A minibinder for a mycobacterial TetR family regulator

We begin with a 74-residue minibinder that lays its second and third helices, and the loop between them, against a TetR family transcriptional regulator from Mycobacterium. Every complex here is a model, and every outcome a prediction rather than a measurement.

The target: MSNVLDAISTEHRPVIEQELENRNPALFDELRRTEKPTNEQSDAVIDLLSDALMKTFGPDWVPNDYGLKIERAIDAYLETWPIYR

The starting binder: DEEEEEDVSDEDIDELVDEIIEEAKKISPELAEKAAKAIARFLRRRERIPGKLMYNLIRKLGTFIIERIEAELQ

Backbone model:
Amino acid sequence: MSNVLDAISTEHRPVIEQELENRNPALFDELRRTEKPTNEQSDAVIDLLSDALMKTFGPDWVPNDYGLKIERAIDAYLETWPIYR
Amino acid sequence: DEEEEEDVSDEDIDELVDEIIEEAKKISPELAEKAAKAIARFLRRRERIPGKLMYNLIRKLGTFIIERIEAELQ
């Protein structure tokens, strides 16, 4: 069974998994046993990654290198799993 | 018993953005520019993210910006 995370580009998947494990391991477990995310699950992923992104902002309010990886991972998630209204 | 989820319009988001930038501008044009650039990083995804989620993200960013401005002034 291919889960939500398996569909995401292998380049960007590790950052998403790392932040899920660190910040919301229950959601990580849910996504690993789900083939397609609900809108609520996707909202939670984007919110979680955005919080992580903001924590990487330096004094210029620009993400550091890790933050840029998070930002690209947000884009990769949304390309794979658009959140429809 | 959850209440009906309220959708957020593009106009609501634009008003929030304007409020944050205006608060920064009261301090300096340089802070307003930094705020606008940080906000733009989130807004480029507005077509892919529901209005309520985008609004919440911008609101959190606004809080972050105000806290950073206050820290710099001390």
């Amino acid at each position: 069974m291919s889960n939500v995370l398996d569909a995401i580009s292998t380049e960007h998947r590790p950052v998403i998994e790392q932040e899920l494990e660190n910040r919301n391991p229950a959601l990580f477990d849910e996504l690993r046993r789900t083939e397609k995310p609900t809108n609520e699950q996707s909202d939670a992923v984007i919110d979680l990654l955005s919080d992580a992104l903001m924590k990487t902002f330096g004094p210029d309010w620009v993400p550091n290198d890790y933050g840029l990886k998070i930002e690209r991972a947000i884009d990769a998630y949304l390309e794979t799993w658009p959140i429809y209204r | 018993d959850e209440e009906e989820e309220e959708d957020v319009s593009d106009e609501d988001i634009d008003e929030l953005v304007d409020e944050i930038i205006e608060e920064a501008k009261k301090i300096s044009p340089e802070l307003a520019e930094k705020a606008a650039k940080a906000i733009a990083r989130f807004l480029r995804r507005r077509e892919r993210i529901p209005g309520k989620l985008m609004y919440n993200l911008i609101r959190k960013l606004g809080t972050f910006i105000i806290e950073r401005i206050e820290a710099e002034l001390q």

Binder helix 2 brings arginines to target E71 and D75, and the loop rests on target L78 and I83. Helix 3 runs past target D47, S50 and M54 to W61. This design is our first reference, and each variant is made from the reference and compared with it.

The first variant, I49→V with I65→W, is disfavored by the calculation. The new residues keep their target partners, L78 and W61 respectively, but binder L31 leaves target W61, and binder K34 loses its hydrogen bond to the backbone of target P59. The bulky tryptophan may be displacing its neighbors.

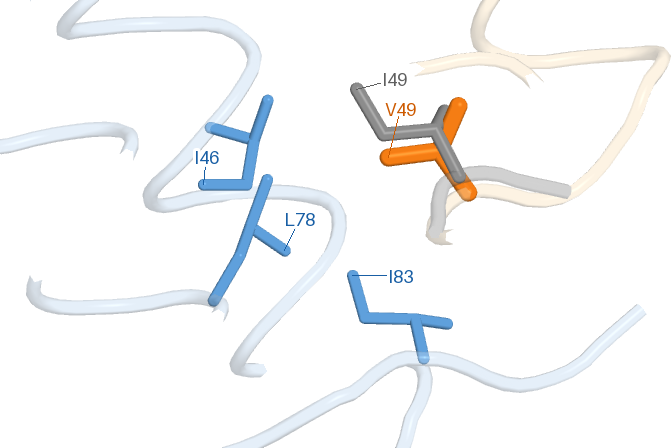
Binder I49→V near target I46, L78 and I83, with the old side chain gray, the new one orange and target residues blue. These views use one predicted model apiece and draw its polar contacts as dashes; the text follows the consensus of the predictions, so the two can differ.

R45→M with L57→T makes no real difference, so the reference stays. Methionine gives up salt bridges to target E71 and D75 and meets target I46, while threonine only grazes target S50 and M54. Those bridges seem replaceable.

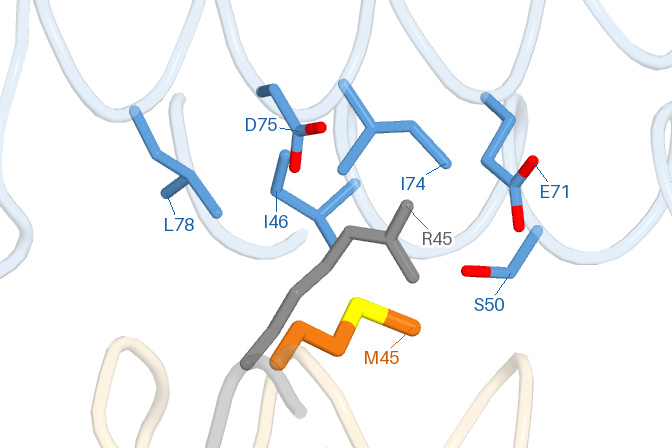
Binder R45→M with target I46, E71 and D75.

The calculation strongly disfavors P50→M with L57→Y. Methionine keeps target I83 and adds R85, and tyrosine stays on target S50, but binder K34 lets go of target P59 and D60. Either larger side chain could be shifting how the binder sits.

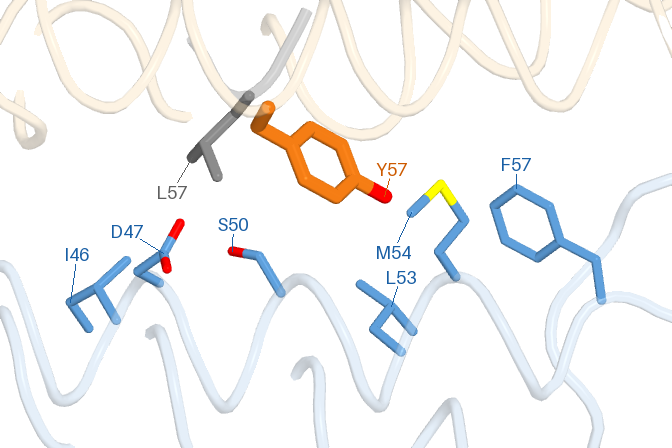
Binder L57→Y with target D47, S50 and M54.

K37→N with R45→L is favored and becomes the reference. Position 37 has no lasting target contact before or after. Leucine 45 exchanges the arginine's salt bridges for contact with target I74, and binder F42 gains target S50. A nonpolar side chain plausibly suits this spot because I74 offers a greasy surface among the acids, though neither edit is tested alone.

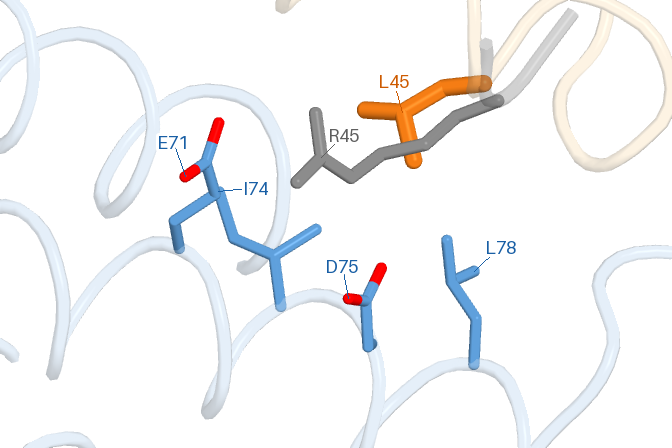
Binder R45→L with target E71, I74 and D75.

Combining I49→R, P50→D and R68→M is strongly disfavored. Aspartate gains a salt bridge to target R85, but position 49 comes off target L78. Methionine 68 stays against target W61, yet cannot donate the hydrogen bonds that arginine makes to the backbone of target F57 and G58. The new charge pair apparently cannot repay these losses.

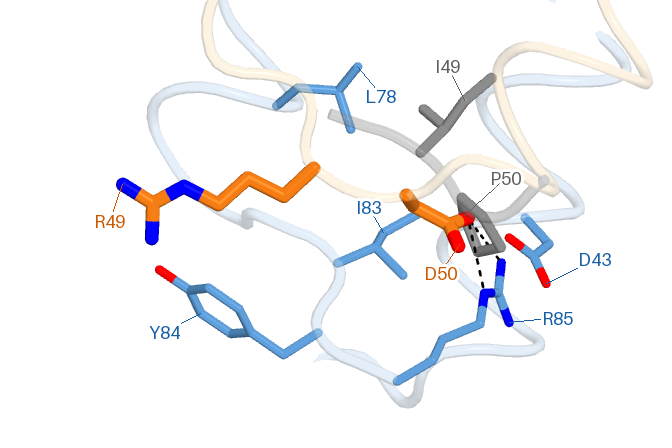
Binder P50→D and I49→R with target L78, I83 and R85.

With F42→L, I49→L and F64→L, the design comes out about level, and the edits are set aside. Position 42 loosens its hold on target S50, L53 and M54, while 49 keeps target L78. Position 64 adds target M54 and W61 to its contact with F57, so gains may be offsetting losses.

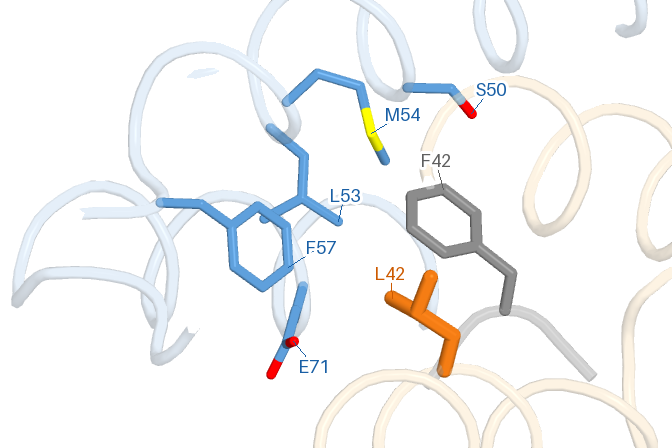
Binder F42→L with target S50, L53 and M54.

The calculation disfavors K60→H with R68→F. Lysine's salt bridges to target D47 and D51 give way to a hydrogen bond with D51. Phenylalanine lies against target P59 and W61 but lacks arginine's backbone hydrogen bonds. Since histidine is mostly neutral, both edits remove positive charge, which probably matters against so acidic a surface.

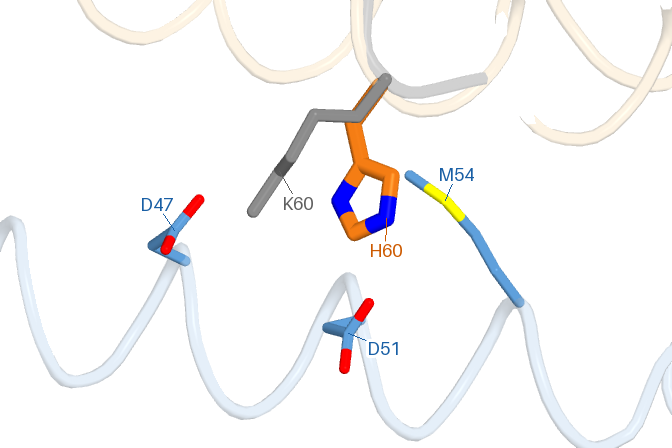
Binder K60→H with target D47, D51 and M54.

A38→G, L57→I and E70→R together are favored, and all three pass into the new reference. Their own contacts hardly change: 38 still brushes target F57 and W61, 57 still sits on target S50, and 70 has no stable partner. Elsewhere, binder F42 gains target F57 and binder F64 gains target M54, while binder L31 and K34 loosen from the target's W61 loop. The helices may be settling differently, but we cannot say which edit is responsible.

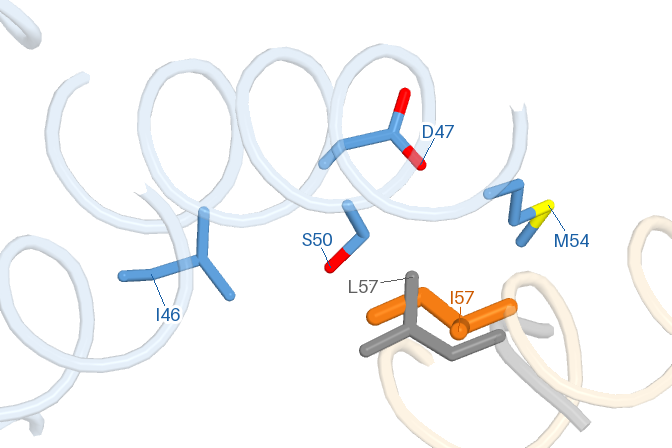
Binder L57→I with target I46, D47, S50 and M54.

E5→D with D7→G is neither favored nor disfavored, and is not kept. Position 5 stays clear of the target, and glycine 7 loses only a glancing contact with target R85.

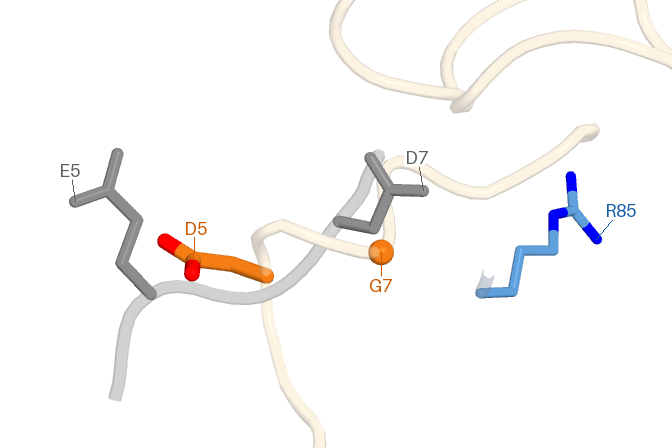
Binder E5→D and D7→G with target R85.

The variant with K34→R, A35→G and L45→E is heavily disfavored. Position 34 remains at the fringe of the interface, and glycine loses most of alanine's contact with target W61. Glutamate 45 abandons target I74 and puts a negative charge beside target E71. Repulsion and lost nonpolar contact are both likely costs.

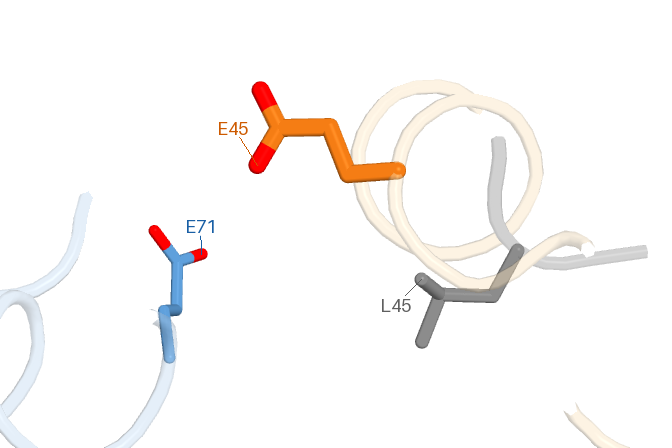
Binder L45→E near target E71, with the old binder laid onto the new pose.

The calculation also strongly disfavors A35→W, F42→Q and R48→V. Tryptophan contacts target W61, as alanine does. But where phenylalanine covers target S50, L53, M54 and F57, polar glutamine only skims S50 and L53. Valine, in turn, forfeits arginine's salt bridges to target D75 and E79. Either loss could explain the result.

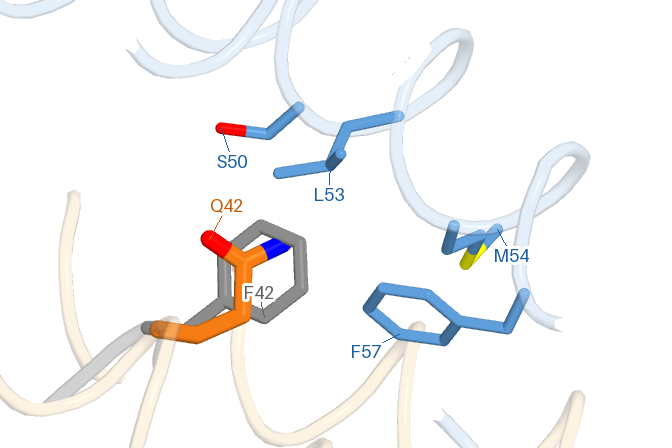
Binder F42→Q with target S50, L53, M54 and F57.

E5→D with E30→K leaves the prediction about where it is, and the reference stands. Neither position holds on to the target before or after, which may be why even a charge reversal is tolerated.

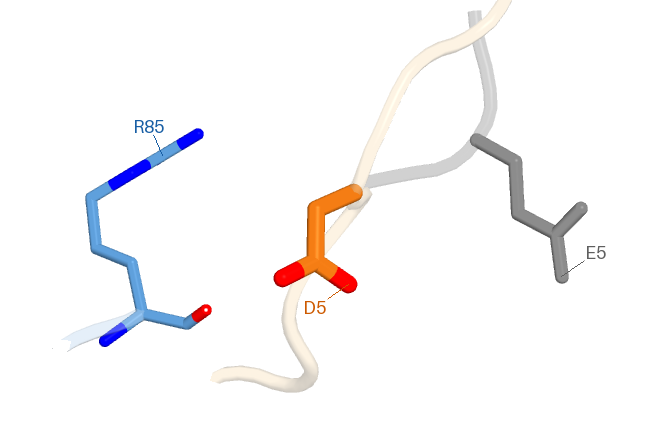
Binder E5→D with target R85, the old binder laid onto the new pose.

A35→W and F42→Q, now joined by I65→W, are disfavored by a wide margin. Both tryptophans keep target W61 and extend along its loop, and glutamine hydrogen-bonds to target E71. Yet position 42 retains only target F57 from its old patch, and binder R44 loses its bridge to target E71. Binder R48 is unedited here, so suspicion falls on the shared edits at 35 and 42, without separating them.

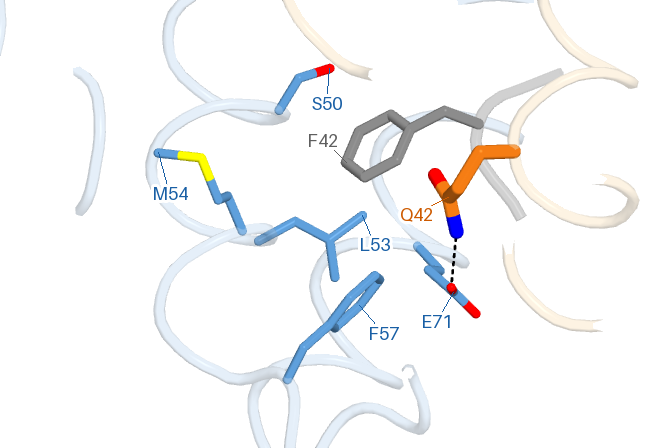
Binder F42→Q with target M54, F57 and E71.

R48→H with L53→D is strongly disfavored. Histidine keeps target L78 but loses the salt bridges to D75 and E79. Binder position 53 trades leucine's contact with target D43, I46 and D47 for a carboxylate pressed against D43. Both edits make the binder more negative where the target is acidic, a probable source of the penalty.

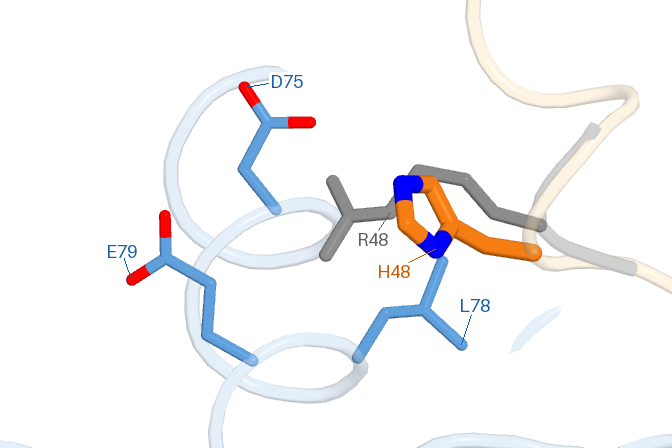
Binder R48→H with target D75, L78 and E79.

The calculation is indifferent to E5→D with I49→L, and neither is carried forward. Position 5 again has no partner. Leucine keeps target L78 and adds I46, while binder R44 loses its bridge to target E71. Similar nonpolar side chains appear interchangeable at 49.

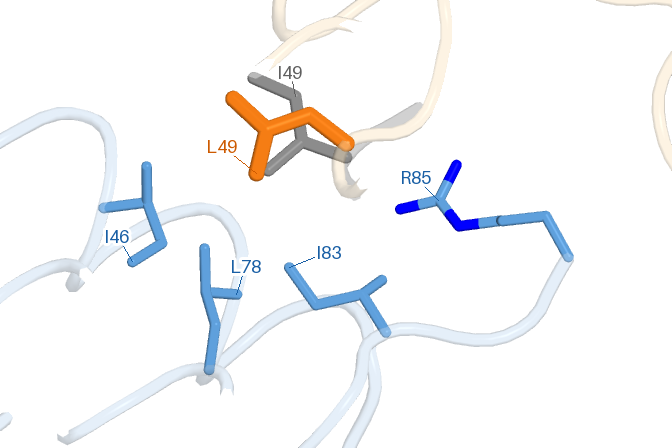
Binder I49→L with target I46, L78 and I83.

Pairing R44→Y with L45→V is strongly disfavored. Tyrosine loses the salt bridges to target E71 and D75 and finds no stable replacement. The shorter valine no longer reaches target I74, and binder F42 comes away from target S50, M54 and F57, suggesting a disturbance that spreads along helix 2.

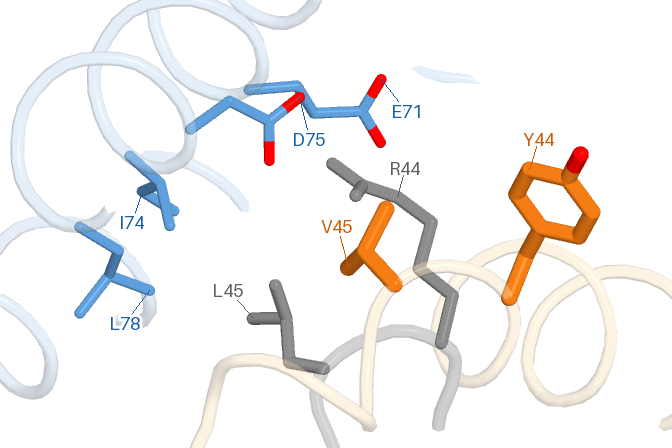
Binder L45→V and R44→Y with target E71, I74 and D75.

The best design overall carries K37→N, A38→G, R45→L, L57→I and E70→R. The calculation strongly favors it over the start, and its interface is predicted with confidence.

Its sequence: DEEEEEDVSDEDIDELVDEIIEEAKKISPELAEKAANGIARFLRLRERIPGKLMYNIIRKLGTFIIERIRAELQ

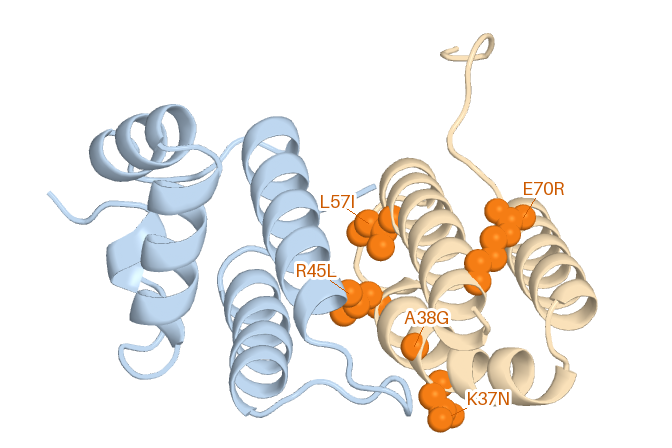
The whole final complex, with the target pale blue, the binder pale orange and side chains that differ from the start as orange spheres.

So what does this target want? Because the edits come in groups, the lessons for single positions are inferences. The predictions favor a nonpolar center: binder F42 over target S50, L53, M54 and F57, leucine at 45 on target I74, and isoleucine at 57 on target S50. Isoleucine or leucine at 49 covers target L78, while binder P50, L53 and L61 meet target I83, I46 and M54 respectively. Binder A35, F64 and I65 surround target W61, with binder R68 adding a hydrogen bond to the nearby backbone.

Around that center, the predictions favor positive side chains: binder R41, R44 and R48 facing target E71, D75 and E79, and binder K60 facing target D47 and D51. They disfavor variants that put acids at binder 45 or 53, put glutamine at 42 or arginine at 49, or strip the charges from 44, 48, 60 or 68. Tryptophans at 35 or 65 appear only in disfavored variants, even when they add contacts, so matching the target's chemistry seems to count for more than adding bulk.